The binder covered a target surface made mostly of loops, where histidines, prolines and scattered charged side chains surround a short helical stretch bearing a tyrosine and a leucine. The target was an unannotated protein from Actinomycetota, and the binder was a 94-residue helical minibinder.

Target sequence: MRIDWDTVPEAPGMRPGAVRQWVAGEQVSLTRVVTRPDAVFDGRLHHHPHEQWLVMLAGELRLEIDGERFDVTTGDLVLFQPHTVHGAVGVGSEGAEYYEWFAPARYDGLPGYVGRSPPTWKERA

Starting binder sequence: GEEDYLEDDEEQLERLEYVGEWLKKFLEKEPDAEDIEQLIRFLEREMNFELEHGRFKNEEAKEEFKEAMEKLLDILREGLEEAKKEEEEEKKKQ

In silico complex, binder last:
């Protein structure tokens, strides 16, 4: 099935200046993140039992992973092993747009798409 | 930094409350029983995974998470019973 991002509700991102859209299948959840250049970063890190991947679509994002910081940009791919301490700590002057996905799927994927229908709550055309 | 660095427990509970409010609105759109069943399976899998593999601050935090997830599941289970009842009533009209 084809996902249309225009039908997926936006939710607040991890920080002021970031928004995200969640979709979830049976085993994997995915988020599209758009972060403005003026987003406010507090340096907070986290970990979770889910395996997580990130692919950069546009802009530049600064990550901290296990105490090391580096920048990623368009086409770069990152793997966060389960329980890896990590977080975003900055963006470039153009902001950032990226996908992240998690296995197994996370409950944060609500109110996104779950199940056999596209992520729209309108009557079908 | 801290190896057991999780989001604040209050932030997690607030997020679960937001999801609960969304679930009630989702049910107001009268989804079919199969869609509700899929969502129940999804939340059950996620709860069990977090309980088995997650790193909670303490046992109290783990129990609070479990109780919050069970409340979400109860919302859906009530909605499922309603959807099944409505589907049975529609069959009688046909």
């Amino acid at each position: 099935m084809r996902i249309d991002w225009d039908t997926v509700p936006e939710a607040p991102g991890m920080r002021p200046g970031a928004v995200r859209q969640w979709v979830a299948g049976e085993q994997v959840s995915l988020t599209r993140v758009v972060t403005r250049p003026d987003a406010v970063f507090d340096g907070r890190l986290h970990h979770h039992p889910h395996e997580q991947w990130l692919v950069m679509l546009a802009g530049e994002l600064r990550l901290e992973i296990d105490g090391e910081r580096f920048d990623v940009t368009t086409g770069d791919l990152v793997l966060f092993q389960p329980h890896t301490v990590h977080g975003a700590v900055g963006v470039g002057s153009e902001g950032a747009e990226y996908y992240e996905w998690f296995a197994p799927a996370r409950y944060d994927g609500l109110p996104g798409y779950v199940g056999r229908s596209p992520p729209t709550w309108k009557e079908r055309a | 930094g801290e190896e057991d660095y999780l989001e604040d427990d209050e932030e997690q509970l607030e997020r679960l409350e937001y999801v609960g409010e969304w679930l009630k609105k989702f049910l107001e759109k009268e989804p079919d029983a199969e869609d509700i069943e899929q969502l129940i399976r999804f939340l059950e899998r996620e709860m069990n995974f977090e309980l088995e593999h997650g790193r909670f601050k303490n046992e109290e935090a783990k129990e609070e998470f479990k109780e919050a997830m069970e409340k979400l599941l109860d919302i859906l289970r009530e909605g499922l019973e309603e959807a099944k009842k409505e589907e049975e009533e529609e069959k009688k009209k046909q």

Every structure and binding effect described here was computed rather than measured. Each step mutated the baseline, meaning the best design up to that point, and only improvements were carried forward.

With E34F and F49E introduced in the first step, the predicted affinity of the binder fell sharply. Binder Glu34 had formed a salt bridge with target Arg116, while binder Phe49 had rested against target Pro49, His50 and Pro104. The variant could not be placed reliably. Removing a charge pair and putting a carboxylate against proline rings were both plausible costs.

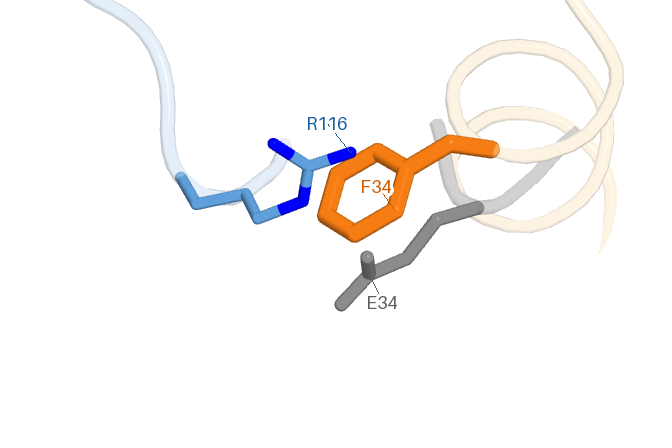
E34F near target Arg116, with the variant laid onto the earlier pose; close-ups show the old side chain in gray, the new one in orange and target residues in blue. Each close-up shows one of several predicted models, with close polar atoms joined by dashes; the description keeps to bonds found in a majority of the models.

When R15N and F49I were applied, modelled binding weakened. No dependable pose emerged, so only the old contacts offered clues. Asparagine could not reproduce the salt bridge from binder Arg15 to target Asp108, and a branched isoleucine may have fitted the target's prolines less well than a flat ring.

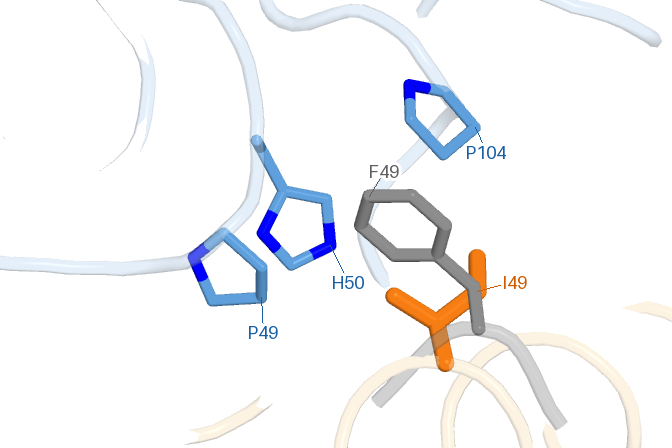
F49I beside target Pro49, His50 and Pro104.

Introduced into the baseline, E34Q produced essentially no change in predicted binding. Binder Gln34 still lay against target Arg116, with a hydrogen bond replacing the salt bridge. A neutral polar partner thus seemed adequate here, but it offered no advantage, and the glutamate stayed.

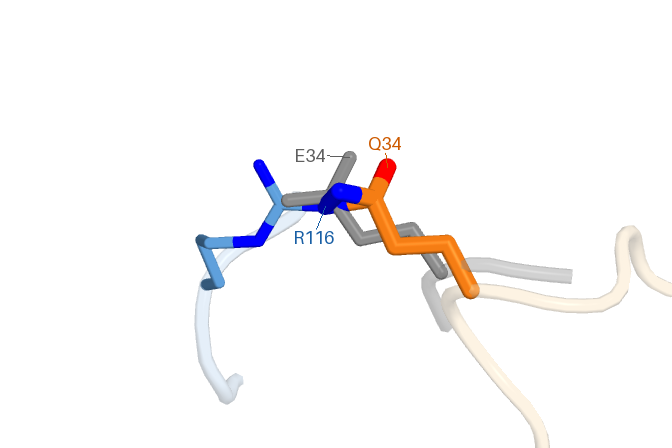
E34Q beside target Arg116.

With L6R, Q12N and F65Y in place, computed affinity held steady. Binder positions 12 and 65 gave up their contacts with target Tyr107, and the new Arg6 only grazed target Leu45. Binder Asp8 meanwhile gained contacts with target His46 and the His47 backbone, which may have offset the losses. None of these mutations was kept.

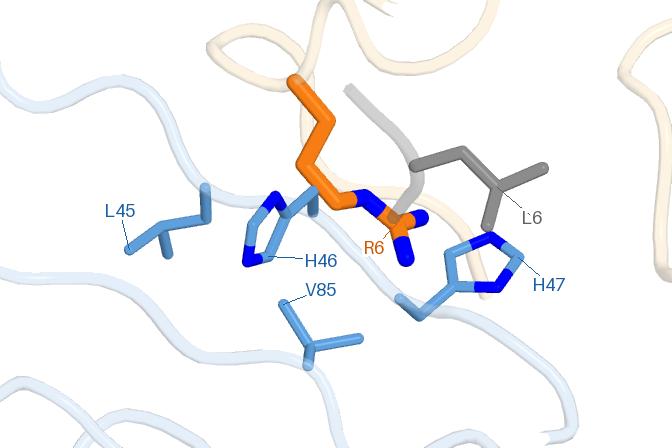
L6R near target Leu45, His46 and His47, with the old binder laid onto the new pose.

When E3I was applied, binding was predicted to persist unchanged. Binder Glu3 had no lasting contact, whereas the isoleucine reached target Leu45. A hydrophobic contact from a probably mobile terminal loop apparently added little, and the starting design remained the baseline.

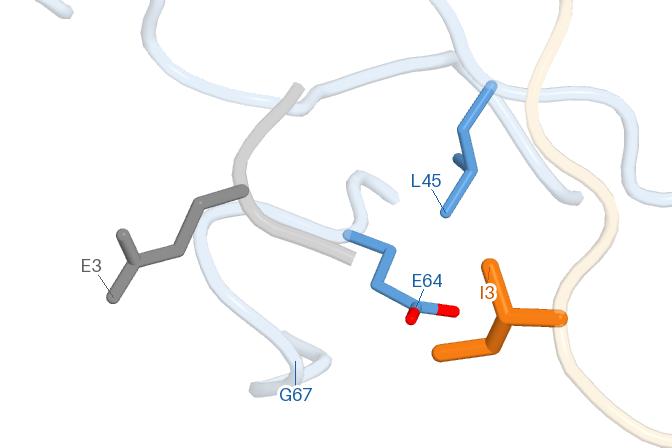
E3I near target Leu45, Glu64 and Gly67, with the old binder laid onto the new pose.

Made together, R45V, F49M and H53N produced a large loss in predicted binding. Binder Arg45 had held target Glu26 by both its charge and its backbone. Binder Phe49 and His53 had covered target Pro49, with the latter's backbone also bonding to target His83. The variant had no trustworthy pose, and the loss could not be assigned to any one of these changes along the second helix.

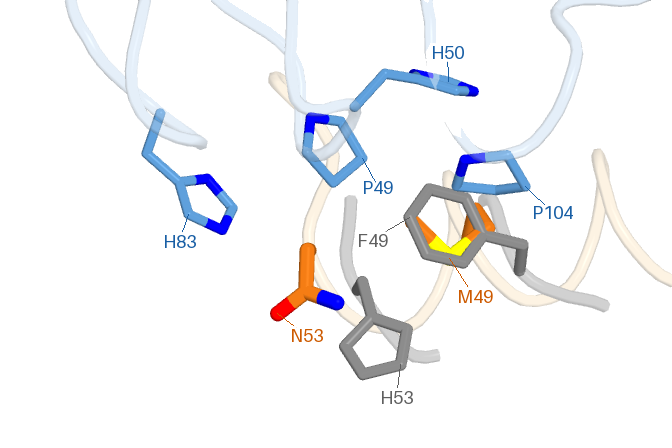
F49M and H53N beside target Pro49, His50, His83 and Pro104.

With E2K and F42K introduced, predicted affinity rose, and both entered the baseline. Binder Phe42 had lain against target Ala24, Ala105, Arg106, Tyr107 and Val114. The lysine instead ran along target Leu110 and Tyr113 and donated a hydrogen bond to the target's Gly25 backbone. Lysine can serve such a mixed site because its carbon chain packs while its tip binds a carbonyl. Binder position 2 made no steady contact in either form, so F42K was the likelier contributor, although it was not tested alone.

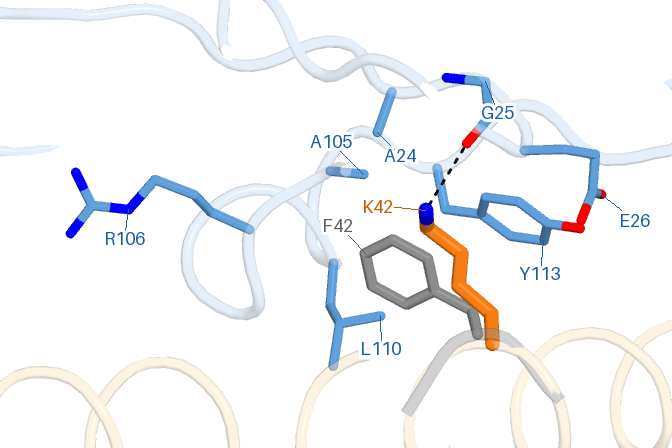
F42K among target Gly25, Glu26, Leu110 and Tyr113.

When K42L and R55H were applied to this new baseline, computed binding weakened. Binder Leu42 touched target Tyr107 but had no amine to offer the target's Gly25 backbone. Binder His55 gained a hydrogen bond to target His83, while binder His53 lost its own. The result fitted a role for the lysine's tip, though either mutation could have contributed.

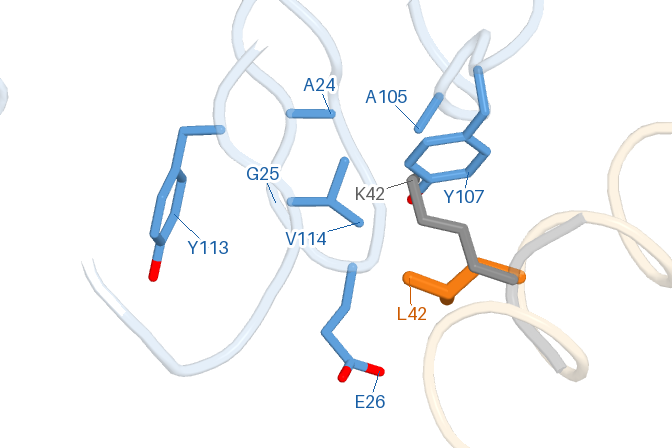
K42L near target Gly25, Tyr107 and Tyr113.

Introduced into the baseline, Y5Q, L6D and K42Y produced a loss in modelled binding. Binder Tyr42 kept contact with target Tyr113 but lacked the lysine's contacts with target Gly25 and Leu110. Binder position 5 lost its backbone pairing with target Leu45, and the new Asp6 found no partner. The binder also shifted, and its Arg45 lost the salt bridge to target Glu26, leaving several possible causes.

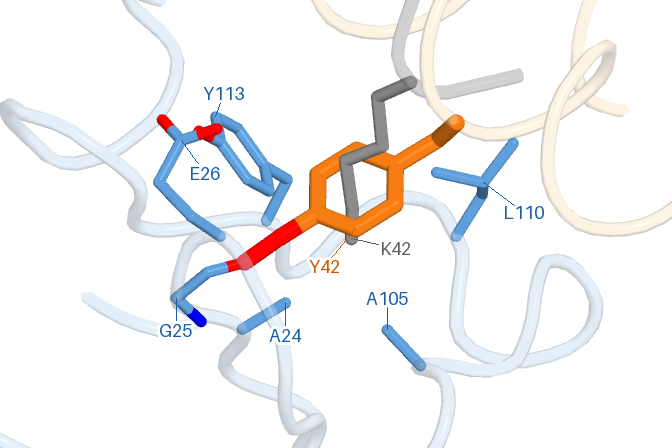
K42Y near target Gly25, Leu110 and Tyr113.

With L16Y introduced alone, predicted affinity fell. Binder Leu16 had nestled against target Tyr107, whereas the tyrosine made no stable contact. The pose moved, separating binder Phe65 from target Tyr107 and binder Lys42 from the target's Gly25 backbone. The larger, more polar ring probably did not fit the space that leucine had filled.

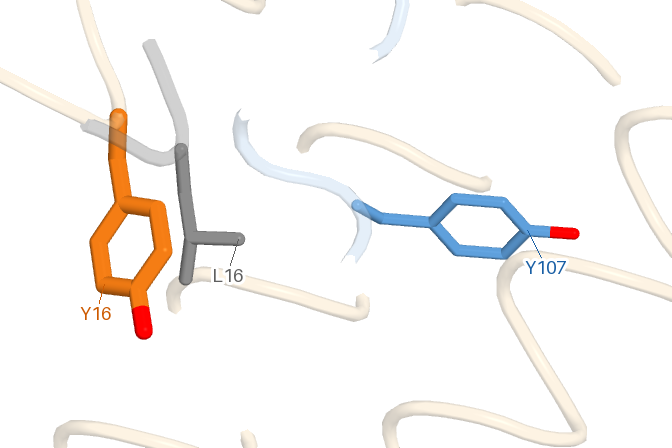
L16Y beside target Tyr107.

When H53Y was applied, modelled binding strengthened, and the mutation was carried forward. Binder Tyr53 preserved the backbone hydrogen bond to target His83 and added packing against target Pro49, while binder Arg15 settled against target Asp108. Aromatic faces pair well with proline rings, which may explain the gain.

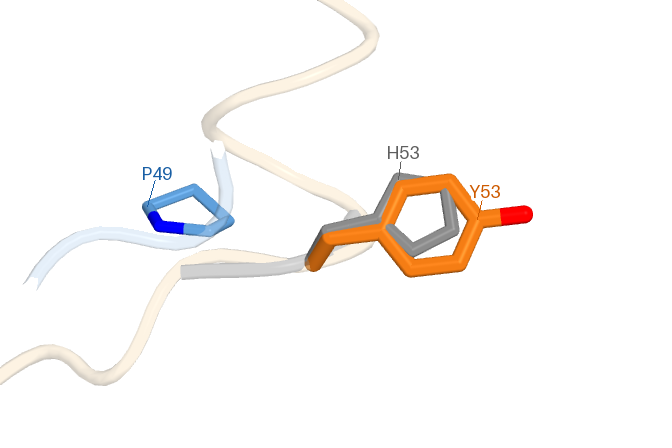
H53Y beside target Pro49.

Placed into the updated baseline by itself, L6D produced a loss in predicted binding. Neither leucine nor aspartate at binder position 6 touched the target consistently, but the neighbouring Tyr5 lost its packing against target Leu45. The cost may have been indirect, through a change in how the binder's loop lay.

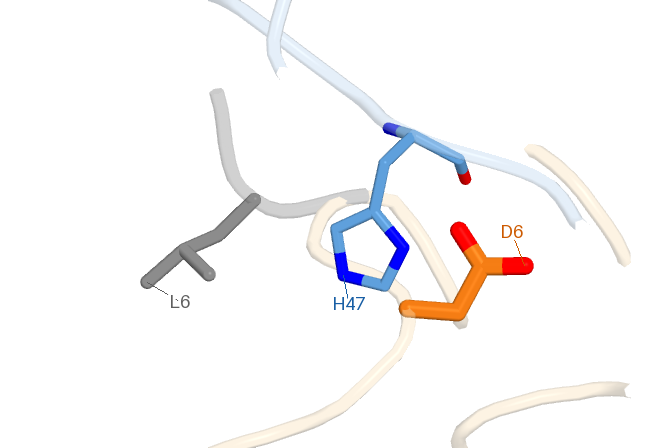
L6D near target His47, with the old binder laid onto the new pose.

With R15T introduced, computed affinity fell steeply. Binder Thr15 still touched target Asp108 but could not form the arginine's salt bridge, and binder Tyr5, Gln38 and Glu50 each lost a packing contact. Because this mutation stood alone, it gave good reason to infer that the site favored a long, positively charged side chain.

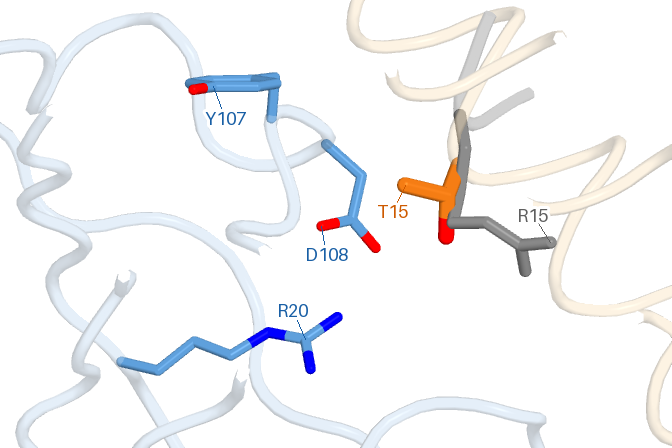
R15T near target Arg20, Tyr107 and Asp108.

When L6D, Q38R and E50M were applied together, predicted binding strengthened, and all three joined the baseline. Binder Met50 gave up the glutamate's hydrogen bond to target His50 but spanned target Pro49 and Tyr107, a suitable setting for a flexible nonpolar chain. Binder Arg38 only brushed target Glu26, Tyr113 and Arg116, losing the glutamine's hydrogen bond to Glu26, while binder Lys42 gained one to that residue's backbone. Binder Asp6 now hydrogen-bonded to target His47. Since L6D alone had been unfavorable, its companions either outweighed it or changed its effect.

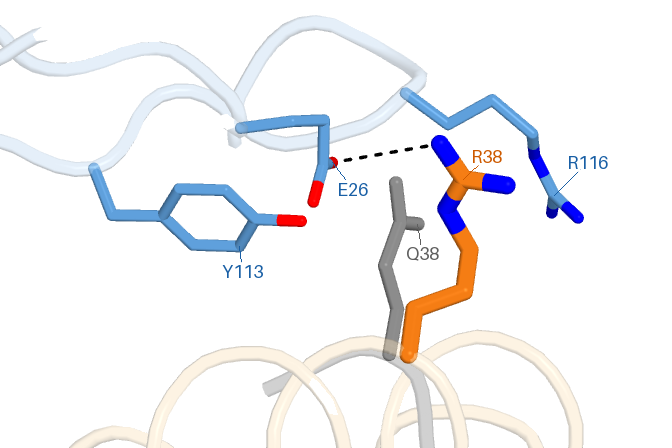
Q38R near target Glu26, Tyr113 and Arg116.

Introduced into that baseline, L27F produced a large loss in modelled binding. Binder position 27 had no steady target contact before or after, yet the pose shifted. Binder Leu16, Leu23 and Asp35 lost their respective contacts with target Tyr107, Leu110 and Arg116. The bulkier ring may have disturbed the packing between the binder's own helices.

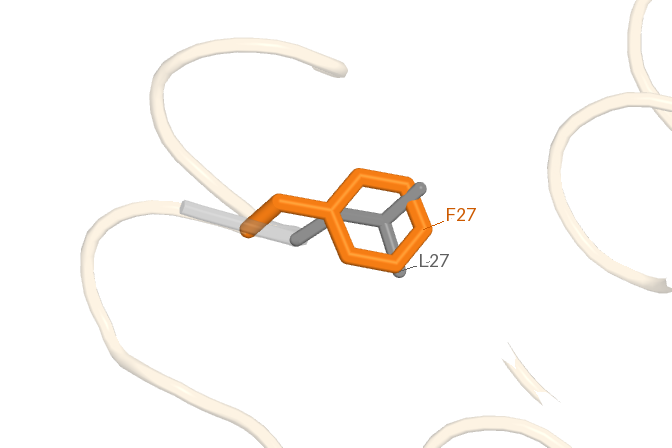
L27F, with the old binder laid onto the new pose and no target residue close enough to be drawn.

With R15T, L27F and G54N combined, predicted affinity dropped far below the baseline. Binder Asn54 lay against target Pro49, which glycine had only skimmed, and binder Thr15 touched target Tyr107 and Asp108. However, the salt bridge to Asp108 was gone, as was the bond from binder Lys42 to the target's Glu26 backbone. R15T and L27F had each been very costly alone, so this step said little about G54N.

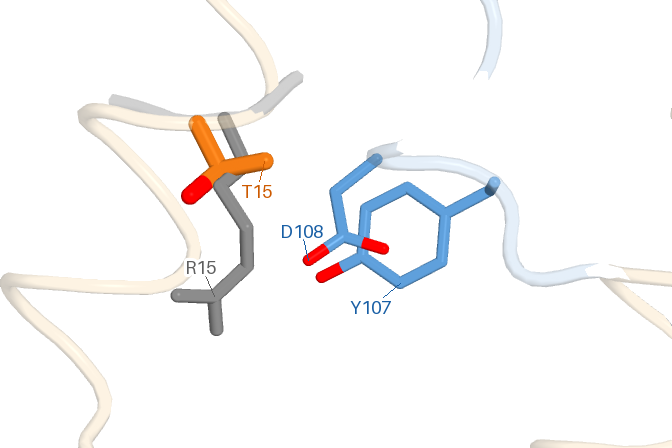
R15T beside target Tyr107 and Asp108.

When F26H, Y53E and F65L were applied, computed binding weakened greatly. Binder Phe26 had lightly touched target Trp121, binder Tyr53 had bonded through its backbone to target His83, and binder Phe65 had leaned on target Tyr107. Replacing three aromatic residues may have cost packing both within the binder and across the interface, but the variant's placement was too uncertain to tell.

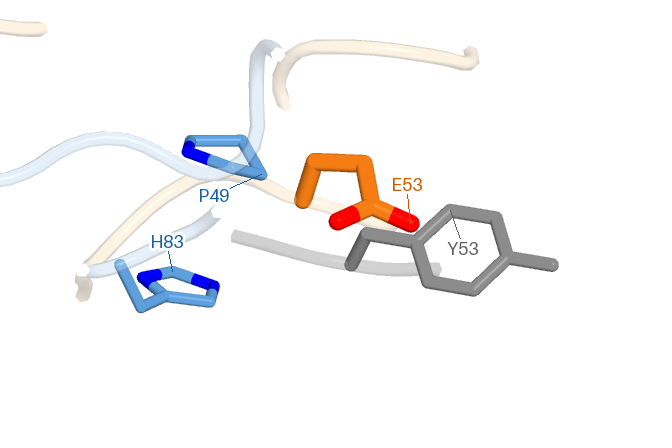
Y53E near target Pro49 and His83, with the variant laid onto the earlier pose.

Added to the baseline, E30G, R38K and M69E produced a large loss in predicted binding. Binder Met69 had packed against target Tyr107, and glutamate did not. Binder positions 30 and 38 had made only glancing contacts, which Gly30 retained and Lys38 lost. The pose shifted, taking binder Leu16 off target Tyr107 and breaking the salt bridge from binder Asp32 to target Arg116. A charge in the nonpolar cluster around that tyrosine was a plausible cause, though not an isolated one.

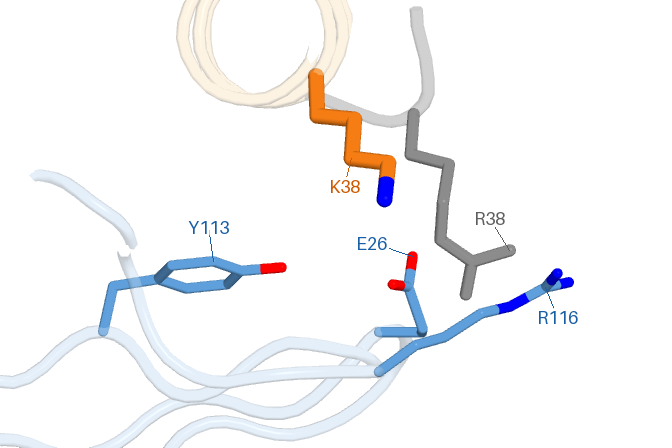
R38K near target Glu26, Tyr113 and Arg116.

The best design overall came from the fourteenth step and carried E2K, L6D, Q38R, F42K, E50M and H53Y. It was predicted to bind far better than the starting design, and its interface was modelled with confidence.

Final binder sequence: GKEDYDEDDEEQLERLEYVGEWLKKFLEKEPDAEDIERLIRKLEREMNFMLEYGRFKNEEAKEEFKEAMEKLLDILREGLEEAKKEEEEEKKKQ

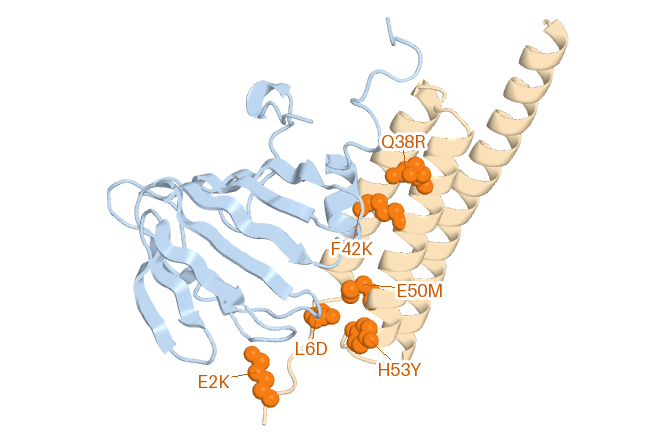
The whole final complex, with the target in pale blue, the binder in pale orange and the side chains that differ from the start as orange spheres.

Taken together, the predictions favored a nonpolar centre. Binder Leu16, Met50, Phe65 and Met69 gathered around target Tyr107, while binder Val19, Trp22, Leu23, Leu39 and Leu43 covered target Leu110. Near target Pro49 and His83, they favored tyrosine over histidine at binder position 53. They also appeared to favor the binder's Phe49, although its replacements always came with other mutations.

Around that centre, the predictions favored long polar side chains with specific partners: arginine at binder position 15 for target Asp108, and probably lysine at position 42 for the backbone of target Gly25 and Glu26. Binder Asp32, Glu34 and Asp35 met target Arg116, with glutamine tolerated at position 34. Extra contacts from the binder's N-terminal loop brought no dependable benefit. The changes to avoid were trading the binder's Arg15 for a short neutral residue, placing aromatic bulk at its Leu16 or Leu27 and, less certainly, introducing negative charge at its positions 49, 53 or 69.